User: What surface does this minibinder cover on its target, a DUF1844 domain-containing protein from Halomonadaceae?

Target: MAGLLNQGMAPQQPQGERQPQGAPQPPPREPQQGQDASVNYEPDQGQQMYQVLTEAMLESLYAGEGAEQVLASHEDVVEAMGQVIATTMLTAHQALTDDGSTVPPGIMFQAAMEVAKAVGEMAVHMQRLPAEGNGEEIEAAFMMALARFGQMADDLSPAQKQRYAELIGALRDAKQESQGQAPADEPMTQGGM

Starting binder: NEIIDFLFNFIINSQTDDEWIVNFMMRVMYYILKKYLEYNPPEELEGEEGRRVRALYYIIRRYLEENGLSVDDLDPEDFRKIRSYYLDYLDRQ

This is the structural model for those sequences.
């Protein structure tokens, strides 16, 4: 037992000089047994990844006029919003993949929520959504975007694909329970263990 | 559990003031915590993850009951109070 603790670190917060907040990432500790780094992270690392990813995605969203053109030209504003969110996710994913990096699905999920809110604000500005009471439309667009991203990102690891499926399933079930419907058995499978 | 880790990262670290993000995440979190407690056998709930899930679920549930709220009604002020209660729980561990 003692020799197996992740080195029951004597000082409870051993600070190497390499623990500056938001600065270079500390050397990664080993993932716990058999877990894939593409779906696991330390809490401080996750917060930094989330902030950096969100900033990059928002910058991409506002670059040029592509997002506004999609929002203006599509008859179904929810579908247009979903497409913009998914494209923003895919652009960021592709840039990270080209750089040899990846981001855990929970971090992408969190950043994509910020993007969904920003896209909703764009749609309000364009008078395609009401300024208040638009939460259901933003939620629908976000869920559509997650599903489309999962289909379009053809280089996700098996663990990442499973995690996105789990997140989408949990969101669907949460929505059904909030509406008072019993969750129907979905044909969606997960690698249940 | 990576989904559980994601939820705890949100409750501990998120600084959002956005009504939509807070409402959406609190609904998802409450549901996931509830299902976790319903589907795991009691011996698995005695671990650290199970204790954290139970603590957060009961903090949210008690908050809803004391304020006469549904989880669908939570806003950023509610979120900060719930986080504060959960951080107090962690500090006492």
């Amino acid at each position: 037992m003692a020799g197996l603790l992740n080195q029951g670190m004597a000082p409870q917060q051993p600070q190497g000089e390499r623990q500056p907040q938001g600065a270079p990432q500390p050397p990664p500790r080993e993932p716990q047994q058999g877990q894939d780094a593409s779906v696991n992270y330390e809490p401080d690392q996750g917060q930094q990844m989330y902030q950096v990813l969100t900033e990059a995605m928002l910058e991409s969203l506002y670059a040029g006029e592509g997002a506004e053109q999609v929002l203006a030209s599509h008859e179904d504003v929810v579908e247009a919003m979903g497409q913009v969110i998914a494209t923003t996710m895919l652009t960021a994913h592709q840039a990270l993949t080209d750089d040899g990096s990846t981001v855990p699905p929970g971090i992408m999920f969190q950043a994509a929520m910020e993007v969904a809110k920003a896209v909703g604000e764009m749609a309000v500005h364009m008078q395609r959504l009401p300024a208040e009471g638009n939460g259901e439309e933003i939620e629908a667009a976000f869920m559509m975007a997650l599903a489309r991203f999962g289909q379009m990102a053809d280089d996700l690891s098996p663990a990442q694909k499973q995690r996105y499926a789990e997140l989408i399933g949990a969101l669907r079930d949460a929505k059904q329970e909030s509406q008072g419907q019993a969750p129907a058995d979905e044909p969606m499978t997960q690698g249940g263990m | 559990n990576e989904i559980i880790d994601f939820l705890f990262n949100f409750i501990i670290n998120s600084q959002t003031d956005d009504e939509w993000i807070v409402n959406f995440m609190m609904r998802v979190m409450y549901y996931i915590l509830k299902k976790y407690l319903e589907y795991n056998p009691p011996e698995e709930l005695e671990g650290e993850e199970g204790r954290r899930v139970r603590a957060l679920y009961y903090i949210i549930r008690r908050y809803l009951e004391e304020n006469g709220l549904s989880v669908d009604d939570l806003d950023p002020e509610d979120f900060r109070k719930i986080r504060s209660y959960y951080l107090d729980y962690l500090d006492r561990q």

Reply: Its first two helices cover a mostly helical surface, where the target's nonpolar F109, M113, F142, L167 and L171 lie among the charged K117, E139, R163 and E177. All structures and outcomes here are computed, not measured. Each mutant is compared with the reference, the best design so far.

User: Does the N13->D, D72->S mutant retain less affinity than the starting binder?

Reply: Yes, it is predicted to retain less. In binder helix 1, N13 grazes target Q47, whereas D13 rests against target P43. Loop residue 72 loses its hydrogen bond to target S178. Either mutation could be responsible.

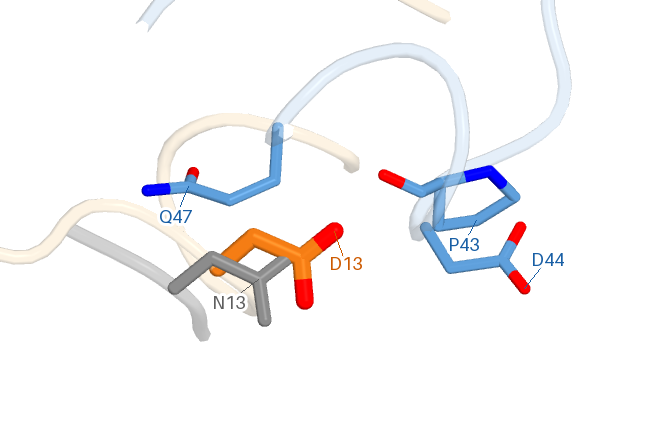
N13->D near target P43, D44 and Q47, with the old side chain gray, the new one orange and target residues blue. Dashes in these pictures mark polar contacts in a single prediction; some don't hold up in repeat predictions, and the text doesn't count them.

User: Does E2->Q with I3->L favour binding or disfavour it?

Reply: The pair disfavours predicted binding. In helix 1, the binder's E2 forms a salt bridge with target R163, which neutral Q2 reduces to a hydrogen bond. L3 keeps isoleucine's contact with target L167 but loses R163. The missing charge pair may contribute.

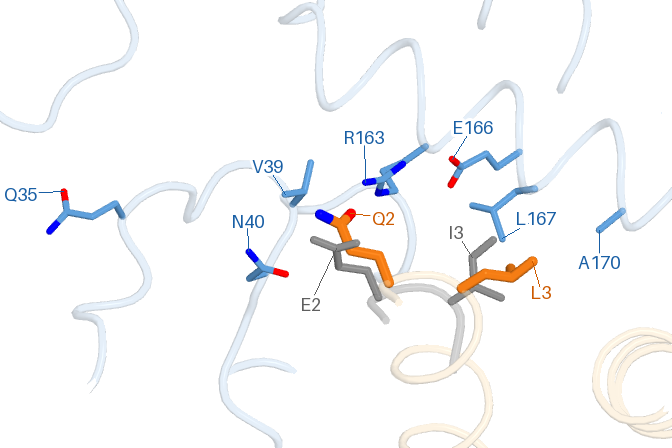
E2->Q and I3->L, with target V39, R163 and L167.

User: Does I21->L do anything to binding at all?

Reply: Yes, it greatly weakens modelled binding. This helix 2 side chain moves from target K117 to M113, and the binder shifts. Leucine is about as large and hydrophobic as isoleucine, so branching probably matters here.

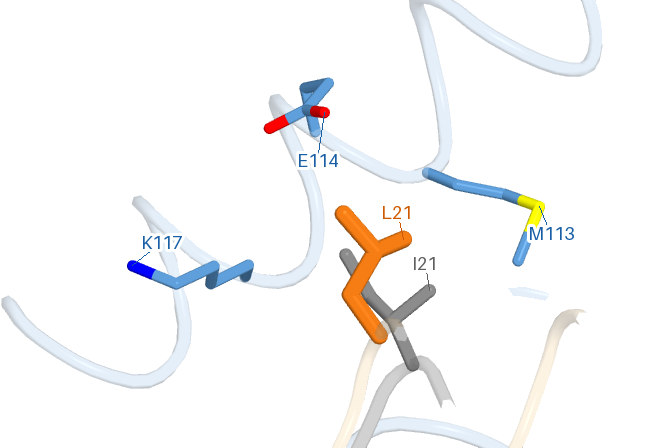
I21->L beside target M113, E114 and K117.

User: Does the I3->M, I21->K mutant hold less affinity than the reference?

Reply: Yes, far less is predicted. The original isoleucines lie against target R163, L167 and K117, but the mutant cannot be placed reliably. A lysine near target K117 might be repelled, though its effect is not isolated.

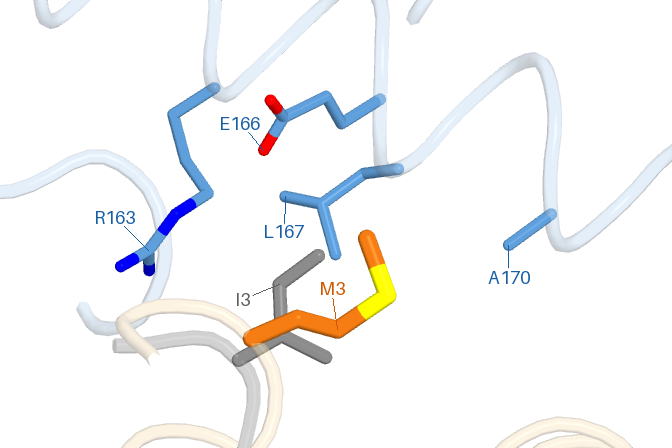
I3->M, with target R163, E166, L167 and A170.

User: Is binding favoured or disfavoured by E2->Q with F6->N?

Reply: Disfavoured, in the prediction. Q2 again trades the salt bridge with target R163 for hydrogen bonding. In binder helix 1, F6 covers target G106, F109 and Q110, while the smaller, polar N6 only skims Y41, G106 and R163. Both losses plausibly count.

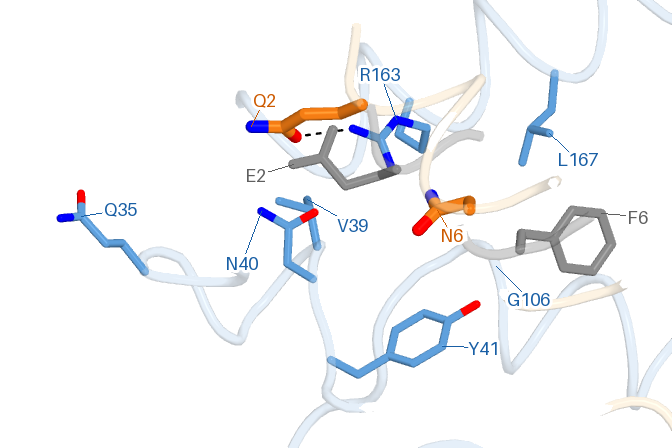
E2->Q and F6->N among target V39, Y41, G106 and R163.

User: Do F6->L and F24->W together affect binding?

Reply: Yes, they sharply weaken computed binding. L6 keeps target G106 and Q110 but loses F109. In helix 2, W24 meets the same target residues as F24: M113, E139, F142 and L171. Lost aromatic packing at 6 or extra bulk at 24 could explain the drop.

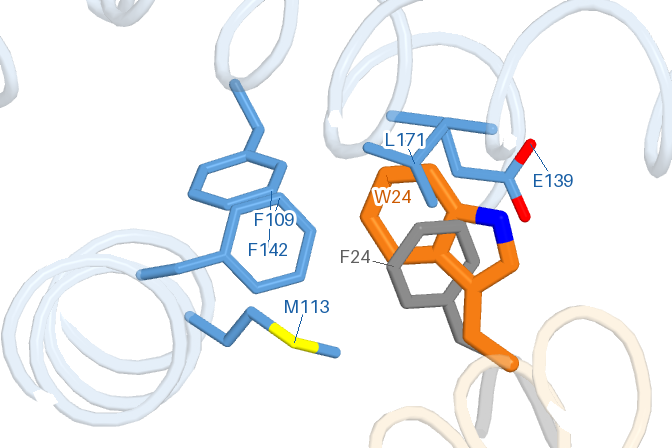
F24->W, with target M113, E139, F142 and L171.

User: Does the Y39->E, G47->T mutant retain less affinity?

Reply: No, its expected affinity is about the same. Neither binder position, 39 in helix 2 or 47 in a loop, touches the target consistently before or after. The pose moves, but the starting design remains the reference.

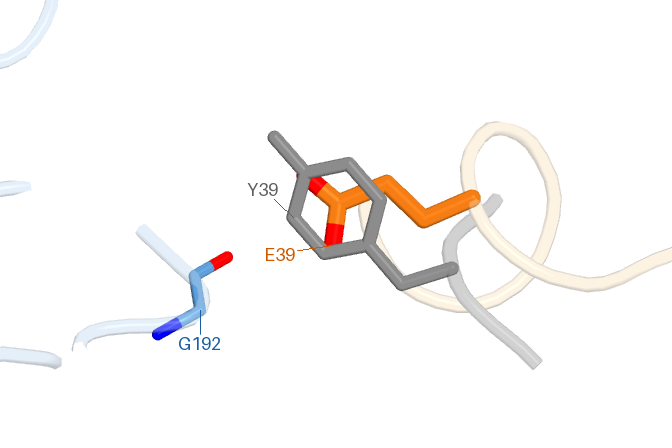
Y39->E, with target G192.

User: Does E2->D favour binding or disfavour it?

Reply: Neither, it seems from the prediction, so it is not kept. The shorter aspartate preserves both the packing against target V39 and the salt bridge with R163. Set beside the glutamine mutants, this suggests that charge matters more than length.

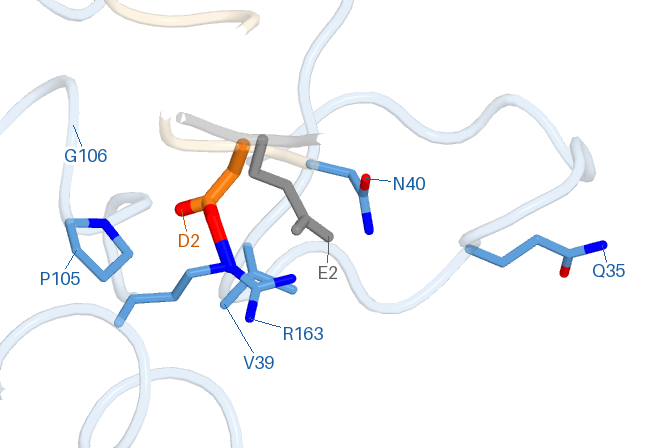
E2->D near target V39, P105 and R163.

User: Does F6->N with F24->S do anything to binding?

Reply: Yes, predicted binding is much weaker, and no dependable pose emerges. Small polar groups replace the rings that cover target F109, M113 and F142, probably stripping hydrophobic contact from both binder helices at once.

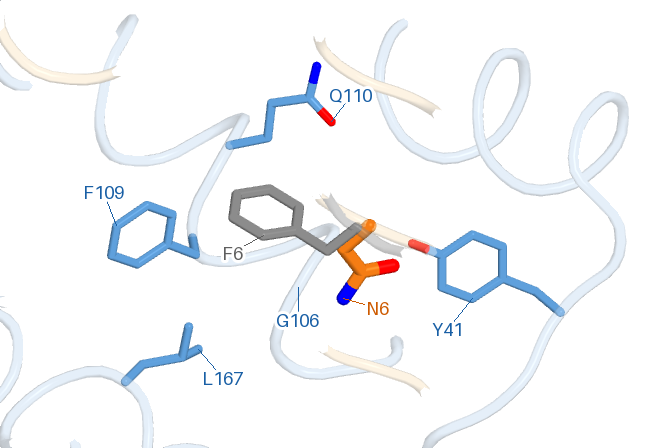
F6->N, with the mutant laid onto the earlier design's pose beside target G106, F109 and Q110.

User: Is there less affinity with F6->E and I21->A?

Reply: Yes, far less is expected, and the binder's placement is uncertain. Judging from the reference, glutamate brings charge to the nonpolar patch at target F109, while alanine removes much of the side chain that meets target K117. Their shares cannot be separated.

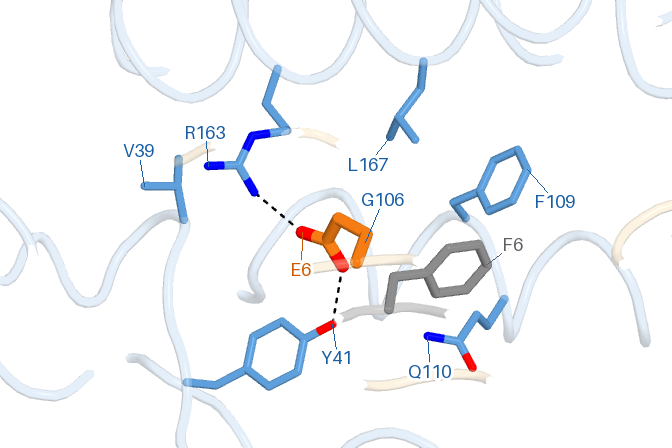
F6->E, with target G106, F109, Q110 and L167.

User: Does Y31->L help binding or hinder it?

Reply: It hinders modelled binding. In helix 2, the binder's Y31 spans target D173, A174 and E177. Leucine loses E177, suggesting that the ring's reach is useful.

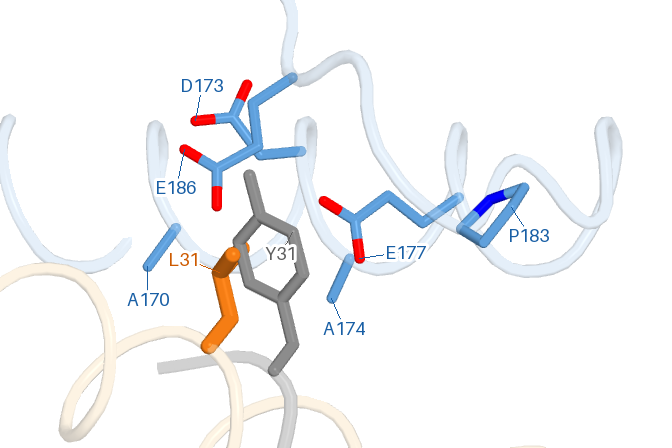
Y31->L beside target D173, A174 and E177.

User: Does V28->S change binding at all?

Reply: Yes, it greatly strengthens predicted binding, and this mutant becomes the reference. V28 in helix 2 presses on target L171, whereas serine just brushes L171 and A174. The binder resettles: I3 gains target A170, F6 gains target L167 and F24 gains target M143. In exchange, I3 leaves target R163, F6 leaves target Q110 and D18 loses its salt bridge to target K117. The smaller side chain may let its neighbours seat better.

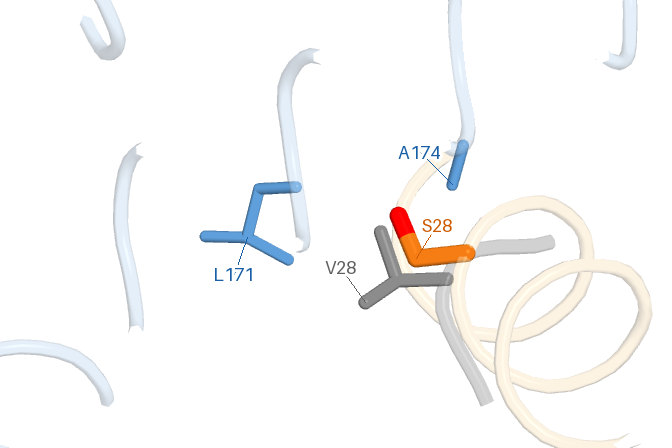
V28->S, with target L171 and A174.

User: Does the N13->H mutant retain less affinity than this new reference?

Reply: Yes, its computed affinity is lower. The binder's N13 now sits against target Q47, while histidine makes only glancing contact with P43 and Q47. Its ring apparently fits this spot less snugly.

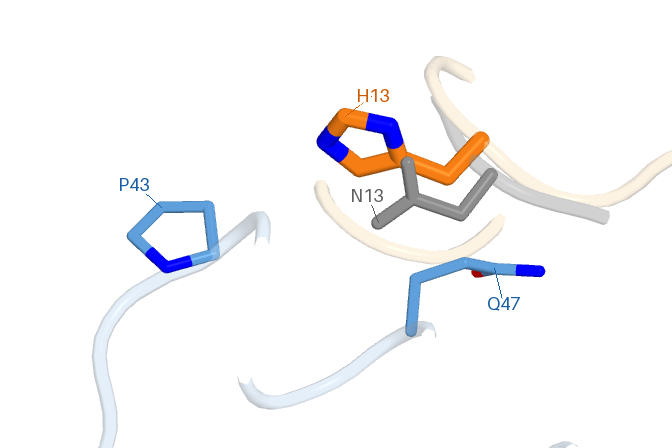
N13->H near target P43 and Q47.

User: Do D5->L and K34->L favour binding or disfavour it?

Reply: They strongly disfavour it in the prediction, leaving no trustworthy pose. In the reference, D5 in helix 1 only grazes target V39 and N40, and K34 in helix 2 has no stable partner. These contacts do not explain so large a loss.

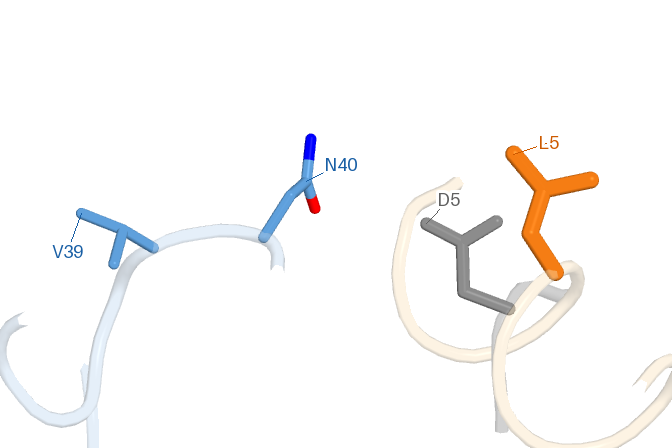
D5->L, with target V39 and N40.

User: Does I3->V with N13->W make any difference to binding?

Reply: Yes, it strengthens modelled binding, and both mutations join S28 in the reference. Where N13 meets only target Q47, W13 spreads across G46, Q47, Y50 and I107. V3 keeps target L167 and A170 but drops E166, and the binder's F6 regains target Q110. Tryptophan's broad face is a plausible source of the gain, but neither mutation appears alone.

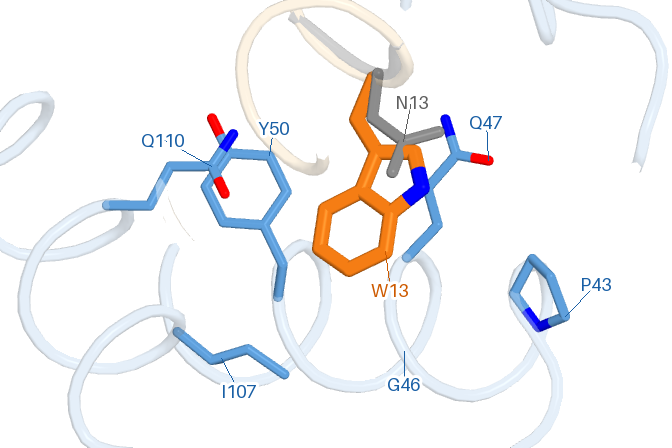
N13->W, with the old binder laid onto the new pose beside target G46, Q47, Y50 and I107.

User: Does the L69->K mutant hold less affinity than the reference?

Reply: No, it is predicted to hold about the same, and is not carried forward. The pose shifts, but this binder loop position has no lasting target contact with either side chain.

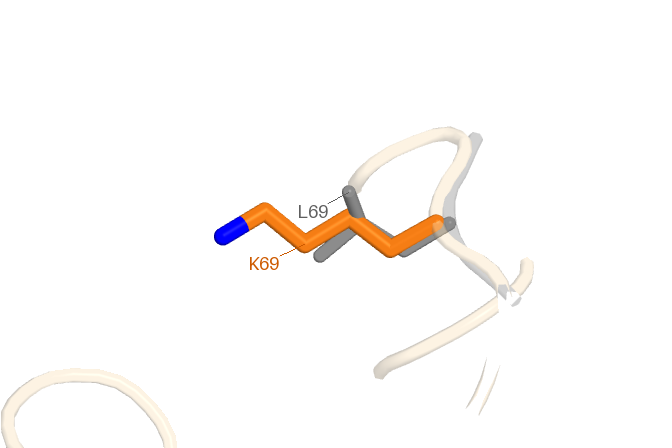
L69->K, with no target residue close enough to draw.

User: Is T16->H with W20->K favourable or unfavourable for binding?

Reply: Very unfavourable, as modelled. In helix 2, the binder's W20 nestles among target M113, A116, G135, I138, E139 and F142, of which lysine keeps only G135 and I138. Loop residue 16, previously unengaged, gains a hydrogen bond to target E114, while the binder's W13 loses target Y50. The lost tryptophan packing probably outweighs the added polar contact.

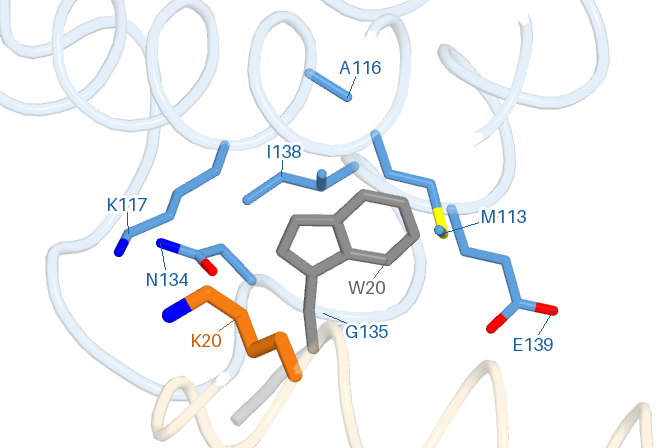
W20->K among target M113, A116, G135, I138 and E139.

User: Which design is best overall?

Reply: The one carrying I3->V, N13->W and V28->S. Its predicted binding is far better than the starting binder's, and its interface is modelled with confidence.

Final binder: NEVIDFLFNFIIWSQTDDEWIVNFMMRSMYYILKKYLEYNPPEELEGEEGRRVRALYYIIRRYLEENGLSVDDLDPEDFRKIRSYYLDYLDRQ

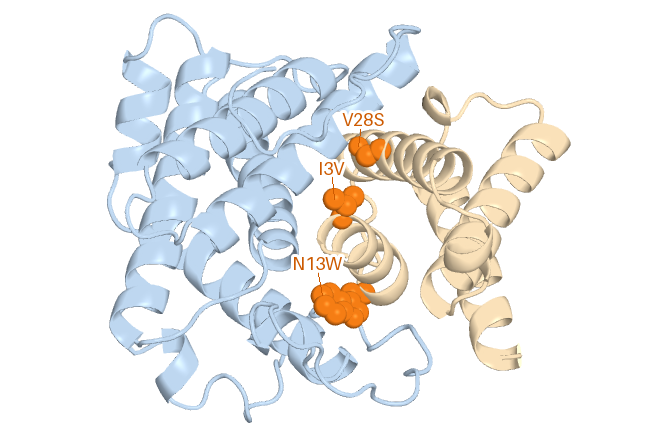
The final complex, with the target pale blue, the binder pale orange and the side chains that differ from the start as orange spheres.

User: What does this target want from a binder?

Reply: The predictions favour an aromatic and hydrophobic face built from two helices. The binder's F6 covers target F109 and L167, while its W20, I21 and F24 gather around target M113. Position 21 does better with isoleucine than leucine, 31 with tyrosine than leucine, and 28 with a small serine than valine. Tryptophan at 13, reaching target Y50 and I107, is favoured in combination with valine at 3.

Around that face, either acidic residue at binder position 2 pairs with target R163. The final model also pairs binder R27 with target E139 and binder K35 with target D173, though no mutant tests these.

The predictions argue against histidine at 13 and, on the evidence of paired mutations only, against polar or charged replacements for the rings at 6, 20 and 24, a neutral glutamine at 2, and leucines at both 5 and 34.